# Substitutions in a minibinder against the ribonuclease VapC

The surface that the binder covered on the bacterial ribonuclease VapC combined helices with adjoining loops. It offered a patch of leucine, alanine and threonine side chains, together with several positively charged arginines.

Target sequence: MTDIYAESSAVLRWLLGAPNADQIEELLASAARITTSAITSPEVGRTLRRLVATQALSPEARDRAWVRFKSAIAHWTVYAVTDEVLARVSEVFPGEPLRTVDAIHLATAAQYGAEIGVPLVVSTDDRVKRNALGLGLLVSDSL

Starting sequence of the 64-residue minibinder: GLEELKAKFEASKGDLKKLDEFAKIQVAFNKKAMPEAKSGEERWEIIEFKEEVFEYEDEFKASQ

Co-folded model of the target and the binder:
Amino acid sequence: MTDIYAESSAVLRWLLGAPNADQIEELLASAARITTSAITSPEVGRTLRRLVATQALSPEARDRAWVRFKSAIAHWTVYAVTDEVLARVSEVFPGEPLRTVDAIHLATAAQYGAEIGVPLVVSTDDRVKRNALGLGLLVSDSL
Amino acid sequence: GLEELKAKFEASKGDLKKLDEFAKIQVAFNKKAMPEAKSGEERWEIIEFKEEVFEYEDEFKASQ
């Protein structure tokens, strides 16, 4: 069983029932440990709010997704966005350009890899995936 | 349908006024289309396109 770093793109697809949601659930269920950044919670929350405001999600579906997310993350290891992570975010990544939030995820996953062991980064975002590979992390290729 | 909406989005790119008008059109589309969606895949396509539009608008406005 492998340690997983769950990046917000995959988390949202899992919560909202994307076509690949079952595959993501299998990866999460098989993990020895699931890790993520503290930034994941506000990312999920803001996206759910935005989808409701733009009529792409009902308030009831948002509430169910949020409850499911909170229940799951209670069992995950959540890493703070430390000064060390923020310092790394400002430096170059192997697959530029990146958004700030993507860089927070990558810096957190890389720090986890250096301190604990190389995780499988579970993401559906091409920018996150290519940079994770460039940093020497494992990546969920089929997502 | 959704393909017509996507074409209108492409026509709105690069112009803040057109993007603002497109946003209203997309919300109206979503309000009608989401309750009528027949599968999880149809619902996901609407969600995914909305997030695509949001990402484009965010990046475009940041570049102005």
């Amino acid at each position: 069983m492998t340690d997983i770093y769950a990046e917000s793109s995959a988390v949202l697809r899992w919560l909202l029932g994307a076509p690949n949601a079952d595959q993501i659930e299998e990866l999460l269920a098989s993990a020895a440990r699931i890790t993520t950044s503290a930034i994941t919670s506000p990312e999920v929350g803001r996206t759910l709010r935005r989808l409701v405001a733009t009529q792409a999600l009902s308030p009831e579906a948002r509430d169910r997704a949020w409850v499911r997310f909170k229940s799951a993350i209670a069992h995950w290891t959540v890493y703070a966005v430390t000064d060390e992570v923020l310092a790394r975010v400002s430096e170059v990544f192997p697959g530029e350009p990146l958004r700030t939030v993507d860089a927070i995820h990558l810096a957190t996953a890389a720090q986890y890899g250096a301190e604990i062991g190389v995780p499988l980064v579970v993401s559906t975002d091409d920018r996150v995936k290519r940079n994770a590979l460039g940093l020497g992390l494992l990546v969920s290729d089929s997502l | 349908g959704l393909e017509e909406l996507k074409a209108k989005f492409e026509a709105s790119k690069g112009d803040l006024k057109k993007l603002d008008e497109f946003a209203k059109i997309q919300v109206a589309f979503n309000k009608k289309a989401m309750p009528e969606a027949k599968s999880g895949e149809e619902r996901w396509e609407i969600i995914e396109f909305k997030e695509e539009v949001f990402e484009y608008e965010d990046e475009f406005k940041a570049s102005q």

The binder met this surface with its second and third helices. Each round altered the parent, meaning the best design up to that point. All structures and binding outcomes described here were predicted by computation, not measured.

1. The first round changed binder glutamate 45 to asparagine and lysine 50 to arginine, both in the third helix. Glu45 had no lasting contact with the target, while Lys50 lay against target Leu51, Thr54 and Ala56. Together the substitutions were predicted to boost binding greatly, and the variant became the parent. Arg50 touched the same residues as the lysine, and Asn45 found no steady partner. The contacts did not explain the gain, and neither substitution could be credited alone.

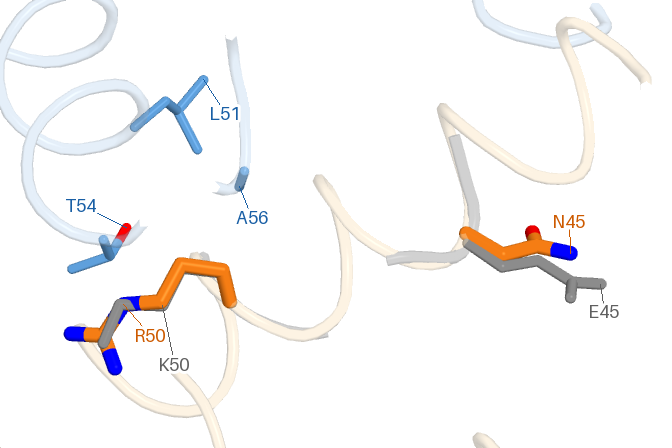
Lysine 50 to arginine and glutamate 45 to asparagine, with old side chains gray, new ones orange, and target Leu51, Thr54 and Ala56 blue. These views use one predicted model apiece and draw its polar contacts as dashes; the discussion ignores those that don't recur across predictions.

2. Binder Glu48, in the third helix, formed a salt bridge with target Arg13. Changing glutamate 48 to tyrosine was predicted to destabilize the complex severely, and the parent was kept. The tyrosine only grazed Arg13. A neutral aromatic ring probably could not replace the attraction between a carboxylate and the positive end of an arginine.

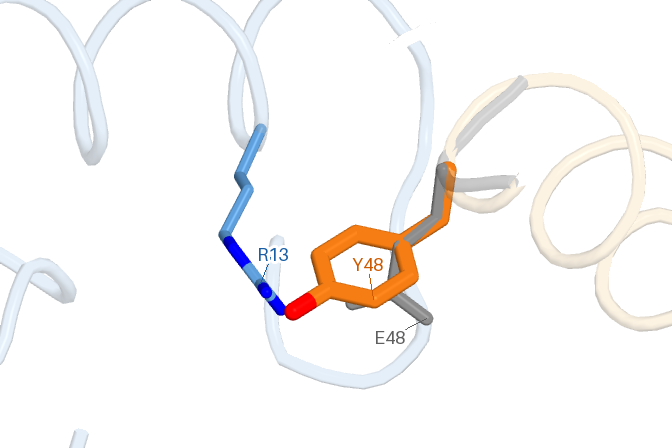
Glutamate 48 to tyrosine, beside target Arg13.

3. In the binder's second helix, valine 27 to tyrosine replaced a compact side chain that rested on target Thr54 and Gln55. The substitution was expected to hurt considerably and was dropped. Tyr27 touched Thr54 but no longer Gln55. That modest difference hardly accounted for the result, though the large ring may have fitted poorly where the target's helix gave way to a loop.

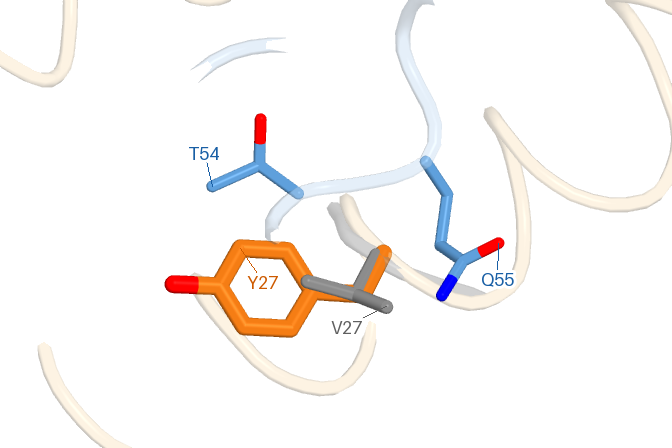
Valine 27 to tyrosine, with target Thr54 and Gln55.

4. Glutamate 48 to proline again replaced the binder's partner for target Arg13. A steep loss of binding was predicted, so the parent stood. The variant could not be placed reliably on the target, leaving its contacts unknown. Proline lacks both the negative charge and the backbone amide hydrogen used in helical hydrogen bonds, so it may have distorted the third helix besides removing the salt bridge.

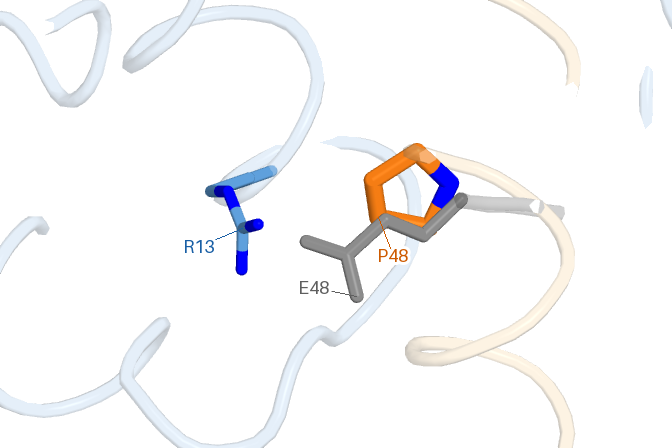
Glutamate 48 to proline, shown with target Arg13.

5. Binder Glu51, in the third helix, paired with the charge of target Arg50 and leaned on target Leu51. The substitution of glutamate 51 to threonine was predicted to impair binding badly and was discarded. Thr51 scarcely reached Leu51, and binder Ile47 lost target Ala56. Binder Phe54 gained contact with target Leu51 and Thr54, and binder Asp58 bridged to target Arg50, but these additions apparently could not compensate for a short, neutral side chain at position 51.

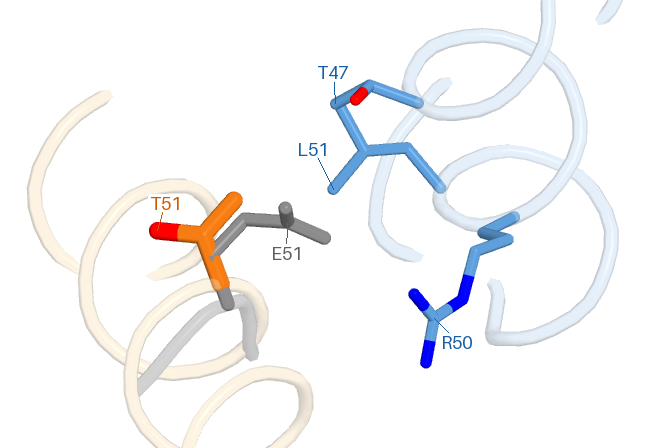
Glutamate 51 to threonine, near target Thr47, Arg50 and Leu51.

6. This round changed binder arginine 50 to tryptophan, at a position lying against target Leu51, Thr54 and Ala56. It was predicted to diminish binding sharply, and the arginine stayed. Trp50 kept those partners, and some new contacts appeared nearby. However, binder Glu51 left target Arg50 and Leu51 for target Arg13, and binder Ile47 lost target Ala56. The bulky indole seemed to disturb its neighbours' interactions even while preserving its own.

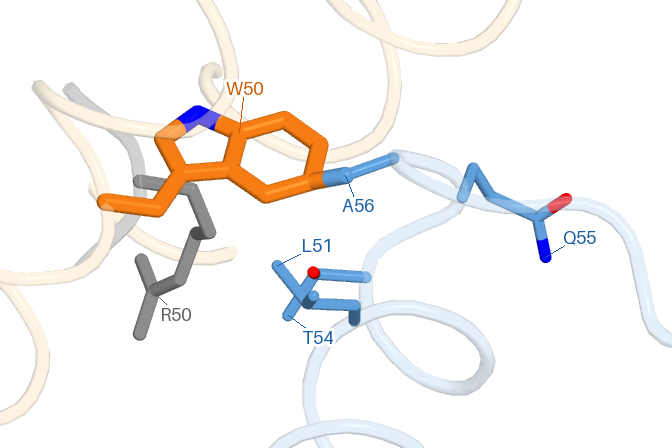
Arginine 50 to tryptophan, with target Leu51, Thr54, Gln55 and Ala56.

7. Valine 27 to glycine removed the binder side chain that met target Thr54 and Gln55. The change was predicted to destabilize the complex greatly and was not retained. Gly27 made only glancing contact with either residue. Lost packing may have contributed, as may glycine's backbone flexibility, which makes a helix more costly to form.

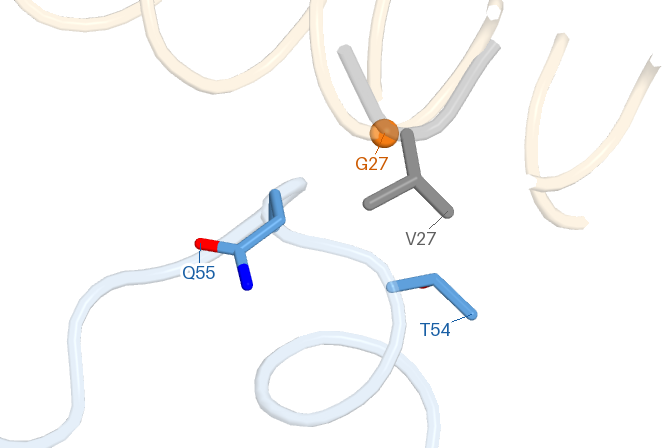
Valine 27 to glycine, opposite target Thr54 and Gln55.

8. With glutamate 51 to glutamine, the binder residue that bridged to target Arg50 and touched target Leu51 became a neutral amide of similar size. This was expected to hurt a great deal, and the parent remained. Gln51 still touched Leu51 and formed a hydrogen bond to target Arg50, while the binder's own Arg50 gained one to target Thr54. Without the charge attraction, the hydrogen bonding perhaps repaid too little of the cost of taking a polar group out of water.

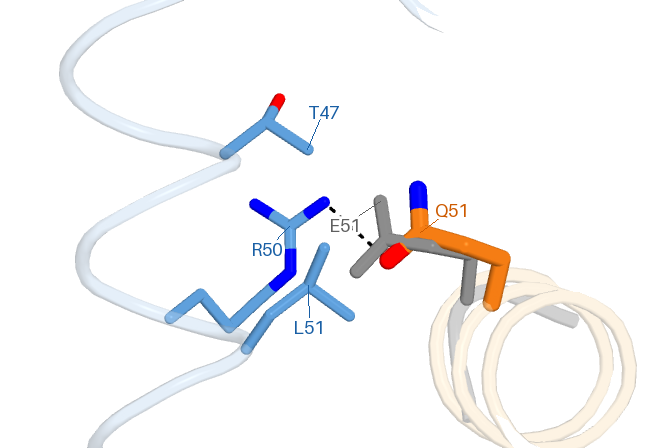
Glutamate 51 to glutamine, with target Thr47, Arg50 and Leu51.

9. Binder Ile47, in the third helix, nestled against target Leu51 and Ala56. Shortening isoleucine 47 to valine was predicted to impair binding severely, so isoleucine was retained. Val47 reached Leu51 but not Ala56. The missing carbon probably loosened the hydrophobic packing, and valine's weaker preference for helices may have added to the cost.

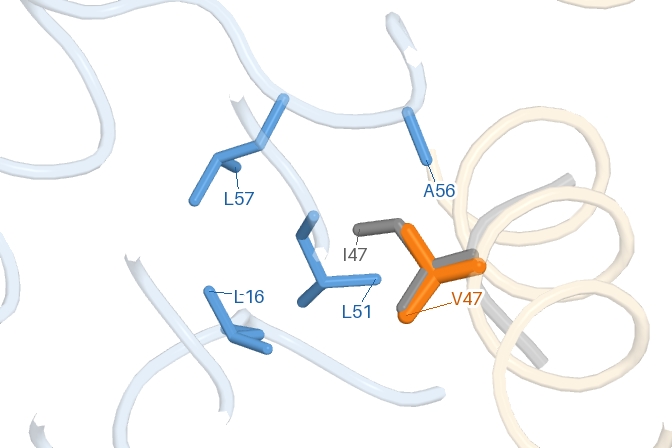
Isoleucine 47 to valine, among target Leu16, Leu51, Ala56 and Leu57.

10. Two substitutions in the binder's third helix came together: glutamate 51 to serine and glutamate 59 to serine. In the parent, Glu51 engaged target Arg50 and Leu51, and Glu59 formed a salt bridge with target Arg99. The pair was predicted to diminish binding drastically and was set aside. No dependable bound arrangement emerged. Removing two acids opposite an arginine-rich surface was a plausible cause, but their separate effects could not be resolved.

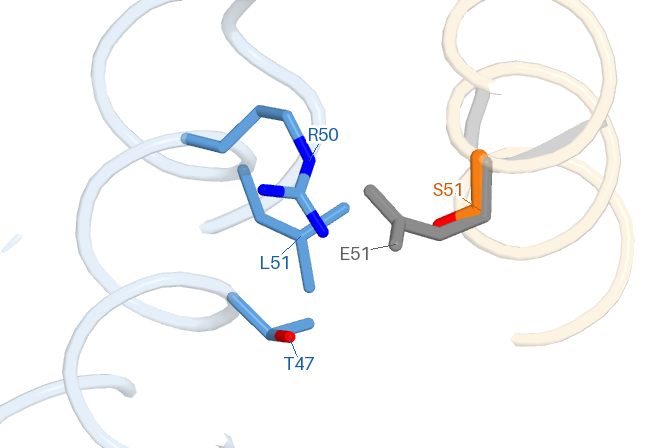
Glutamate 51 to serine, with the variant laid onto the earlier design's pose beside target Thr47, Arg50 and Leu51.

11. Arginine 50 to glutamate reversed the charge of the binder residue lying on target Leu51, Thr54 and Ala56. The reversal was predicted to destabilize the complex and was not carried forward. Glu50 kept those contacts and added a salt bridge to target Arg50 and a hydrogen bond to Thr54, while binder Glu51 slipped off target Leu51. The adjacent acids may have competed for one arginine at the expense of packing.

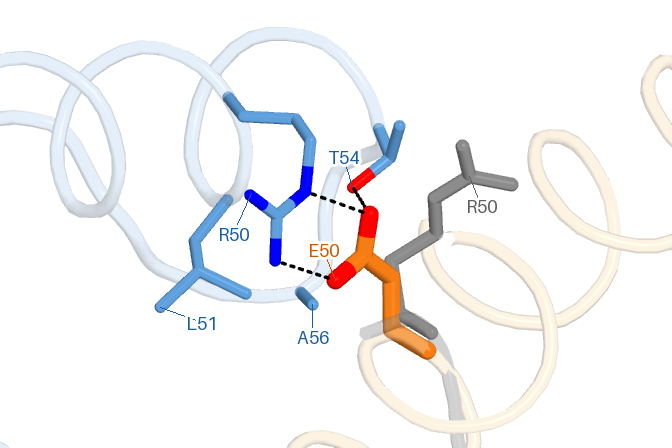
Binder arginine 50 to glutamate, with target Arg50, Leu51, Thr54 and Ala56.

12. Glutamate 51 to methionine put a nonpolar side chain where the binder had bridged to target Arg50 and touched target Leu51. The substitution was predicted to improve binding, giving a new parent. Met51 settled against target Thr47 and Leu51. Binder Phe54 gained target Leu51 and Thr54, binder Asp58 took up the salt bridge to target Arg50, and binder Ile47 lost target Ala56. Because the same shifts had accompanied threonine, the benefit likely came from methionine's own long, hydrophobic reach.

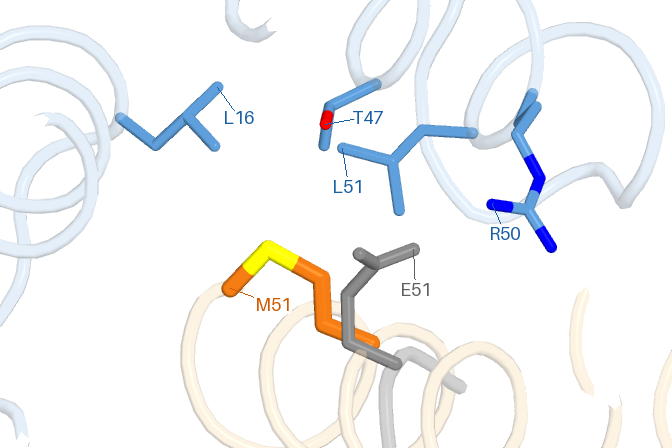
Glutamate 51 to methionine, among target Leu16, Thr47, Arg50 and Leu51.

13. In the new parent, binder Arg50 lay against target Leu51, Thr54 and Ala56 and formed a hydrogen bond to Thr54. Changing arginine 50 to alanine was predicted to stabilize the complex, and this variant became the parent. Ala50 only brushed those residues, so contacts alone did not explain the gain. With Met51 next door, a small, helix-favoring residue may have eased crowding or avoided repulsion from the target's arginines.

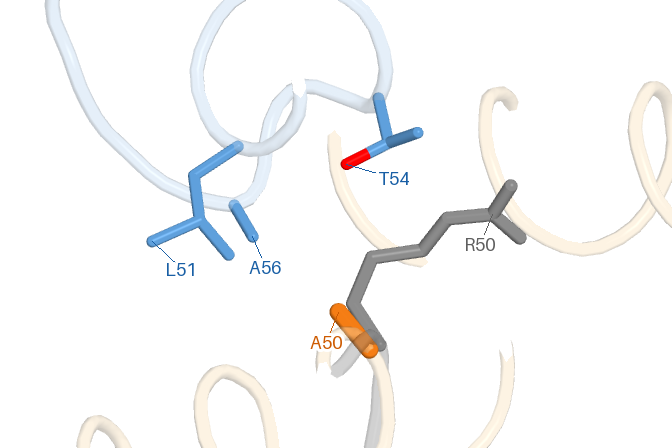
Arginine 50 to alanine, facing target Leu51, Thr54 and Ala56.

14. Binder Asn30, in the second helix, made a hydrogen bond to the backbone of target Thr54 and touched target Gln55. Asparagine 30 to leucine was expected to hurt, and the parent was unchanged. Leu30 rested on target Gln55 and Ala56, and binder Ile46 also reached Ala56, but the hydrogen bond was gone. The extra nonpolar contact apparently did not make up for depriving a backbone group of its partner.

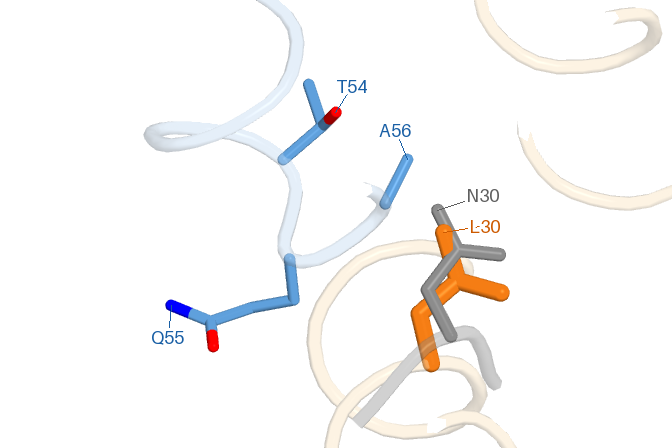
Asparagine 30 to leucine, beside target Thr54, Gln55 and Ala56.

15. This round combined glutamate 57 to proline with aspartate 58 to tyrosine in the binder's third helix. Glu57 had only skimmed target Arg50, whereas Asp58 formed a salt bridge with it. The combination was predicted to impair binding heavily and was rejected. Neither new residue held a target contact, and binder Glu59 lost its bridge to target Arg127, although binder Phe54 gained target Thr47. Lost charge pairing, a proline-distorted helix, or both could have been responsible.

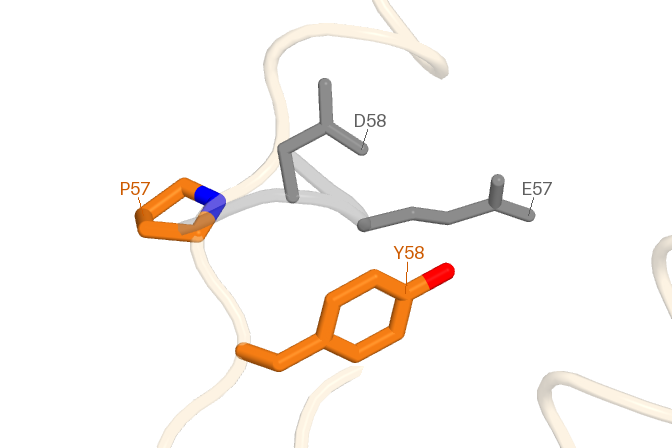
Aspartate 58 to tyrosine and glutamate 57 to proline, with the old binder laid onto the new pose and no target residue near enough to draw.

16. Isoleucine 47 to leucine was paired with phenylalanine 54 to proline. In this parent, binder Ile47 touched target Leu51 and Ala56, and binder Phe54 covered target Arg50, Leu51 and Thr54. Together the changes were predicted to diminish binding greatly, and neither was kept. Leu47 retained its contacts and added target Leu57, and some packing appeared elsewhere, but Pro54 touched only Arg50. Trading an aromatic ring for a helix breaker seemed the likelier cause, though leucine was never tested alone.

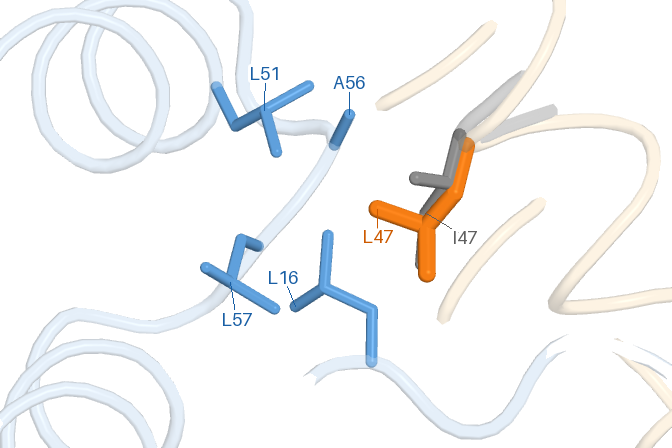
Isoleucine 47 to leucine, with target Leu16, Leu51, Ala56 and Leu57.

17. Valine 27 to alanine shortened the binder side chain resting on target Thr54 and Gln55. It was predicted to leave binding about the same, and the parent kept its valine. Ala27 touched only Thr54, while binder Asn30 gained target Ala56. Set beside the tyrosine and glycine results, this suggested that the contact with Gln55 was dispensable, provided a small side chain remained to meet Thr54 and support the helix.

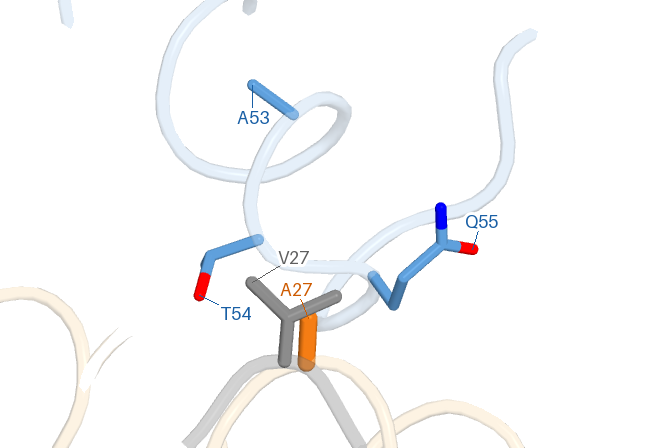
Valine 27 to alanine, near target Ala53, Thr54 and Gln55.

The best design overall came from round 13 and was predicted to bind far better than the starting binder. Its net substitutions were glutamate 45 to asparagine, lysine 50 to alanine and glutamate 51 to methionine.

Final sequence: GLEELKAKFEASKGDLKKLDEFAKIQVAFNKKAMPEAKSGEERWNIIEFAMEVFEYEDEFKASQ

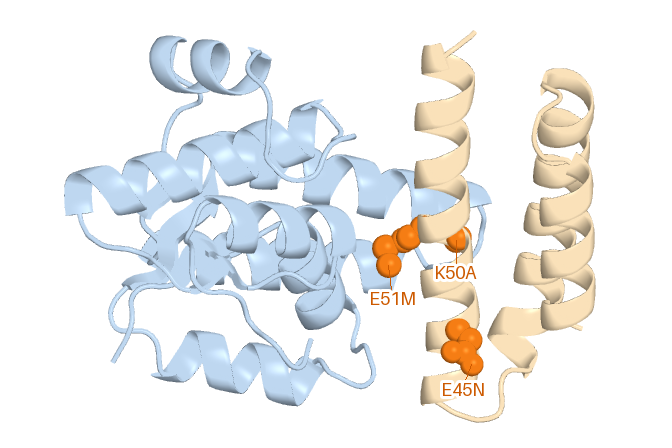
The whole final complex, with the target pale blue, the binder pale orange, and side chains that differ from the start as orange spheres.

The predictions favored a hydrophobic cluster around target Leu51, built from binder Ile47, Met51 and Phe54. Reach appeared to matter, since valine fell short at position 47 and threonine at 51. Methionine outperformed glutamate at 51, whereas neutral but polar glutamine did much worse than the acid. Beside Met51, position 50 was better served by alanine than by arginine. Binder Trp44 covered target Arg13, Leu16, Ala18 and Pro19, but was never varied.

Around this cluster, the favored design set acids against the target's arginines: Glu48 against Arg13, Asp58 against Arg50, and Glu55 and Glu59 against the Arg99 and Arg127 pair. Of these, only Glu48 was tested alone. On the second helix, the predictions preferred valine or alanine at position 27 and an asparagine at 30 to bond with the target's backbone, with the untested Lys31 and Met34 resting on the adjoining target loop. They argued against tyrosine or glycine at 27, tryptophan or glutamate at 50, proline within the third helix, and removing an acid whose target arginine would be left without a partner.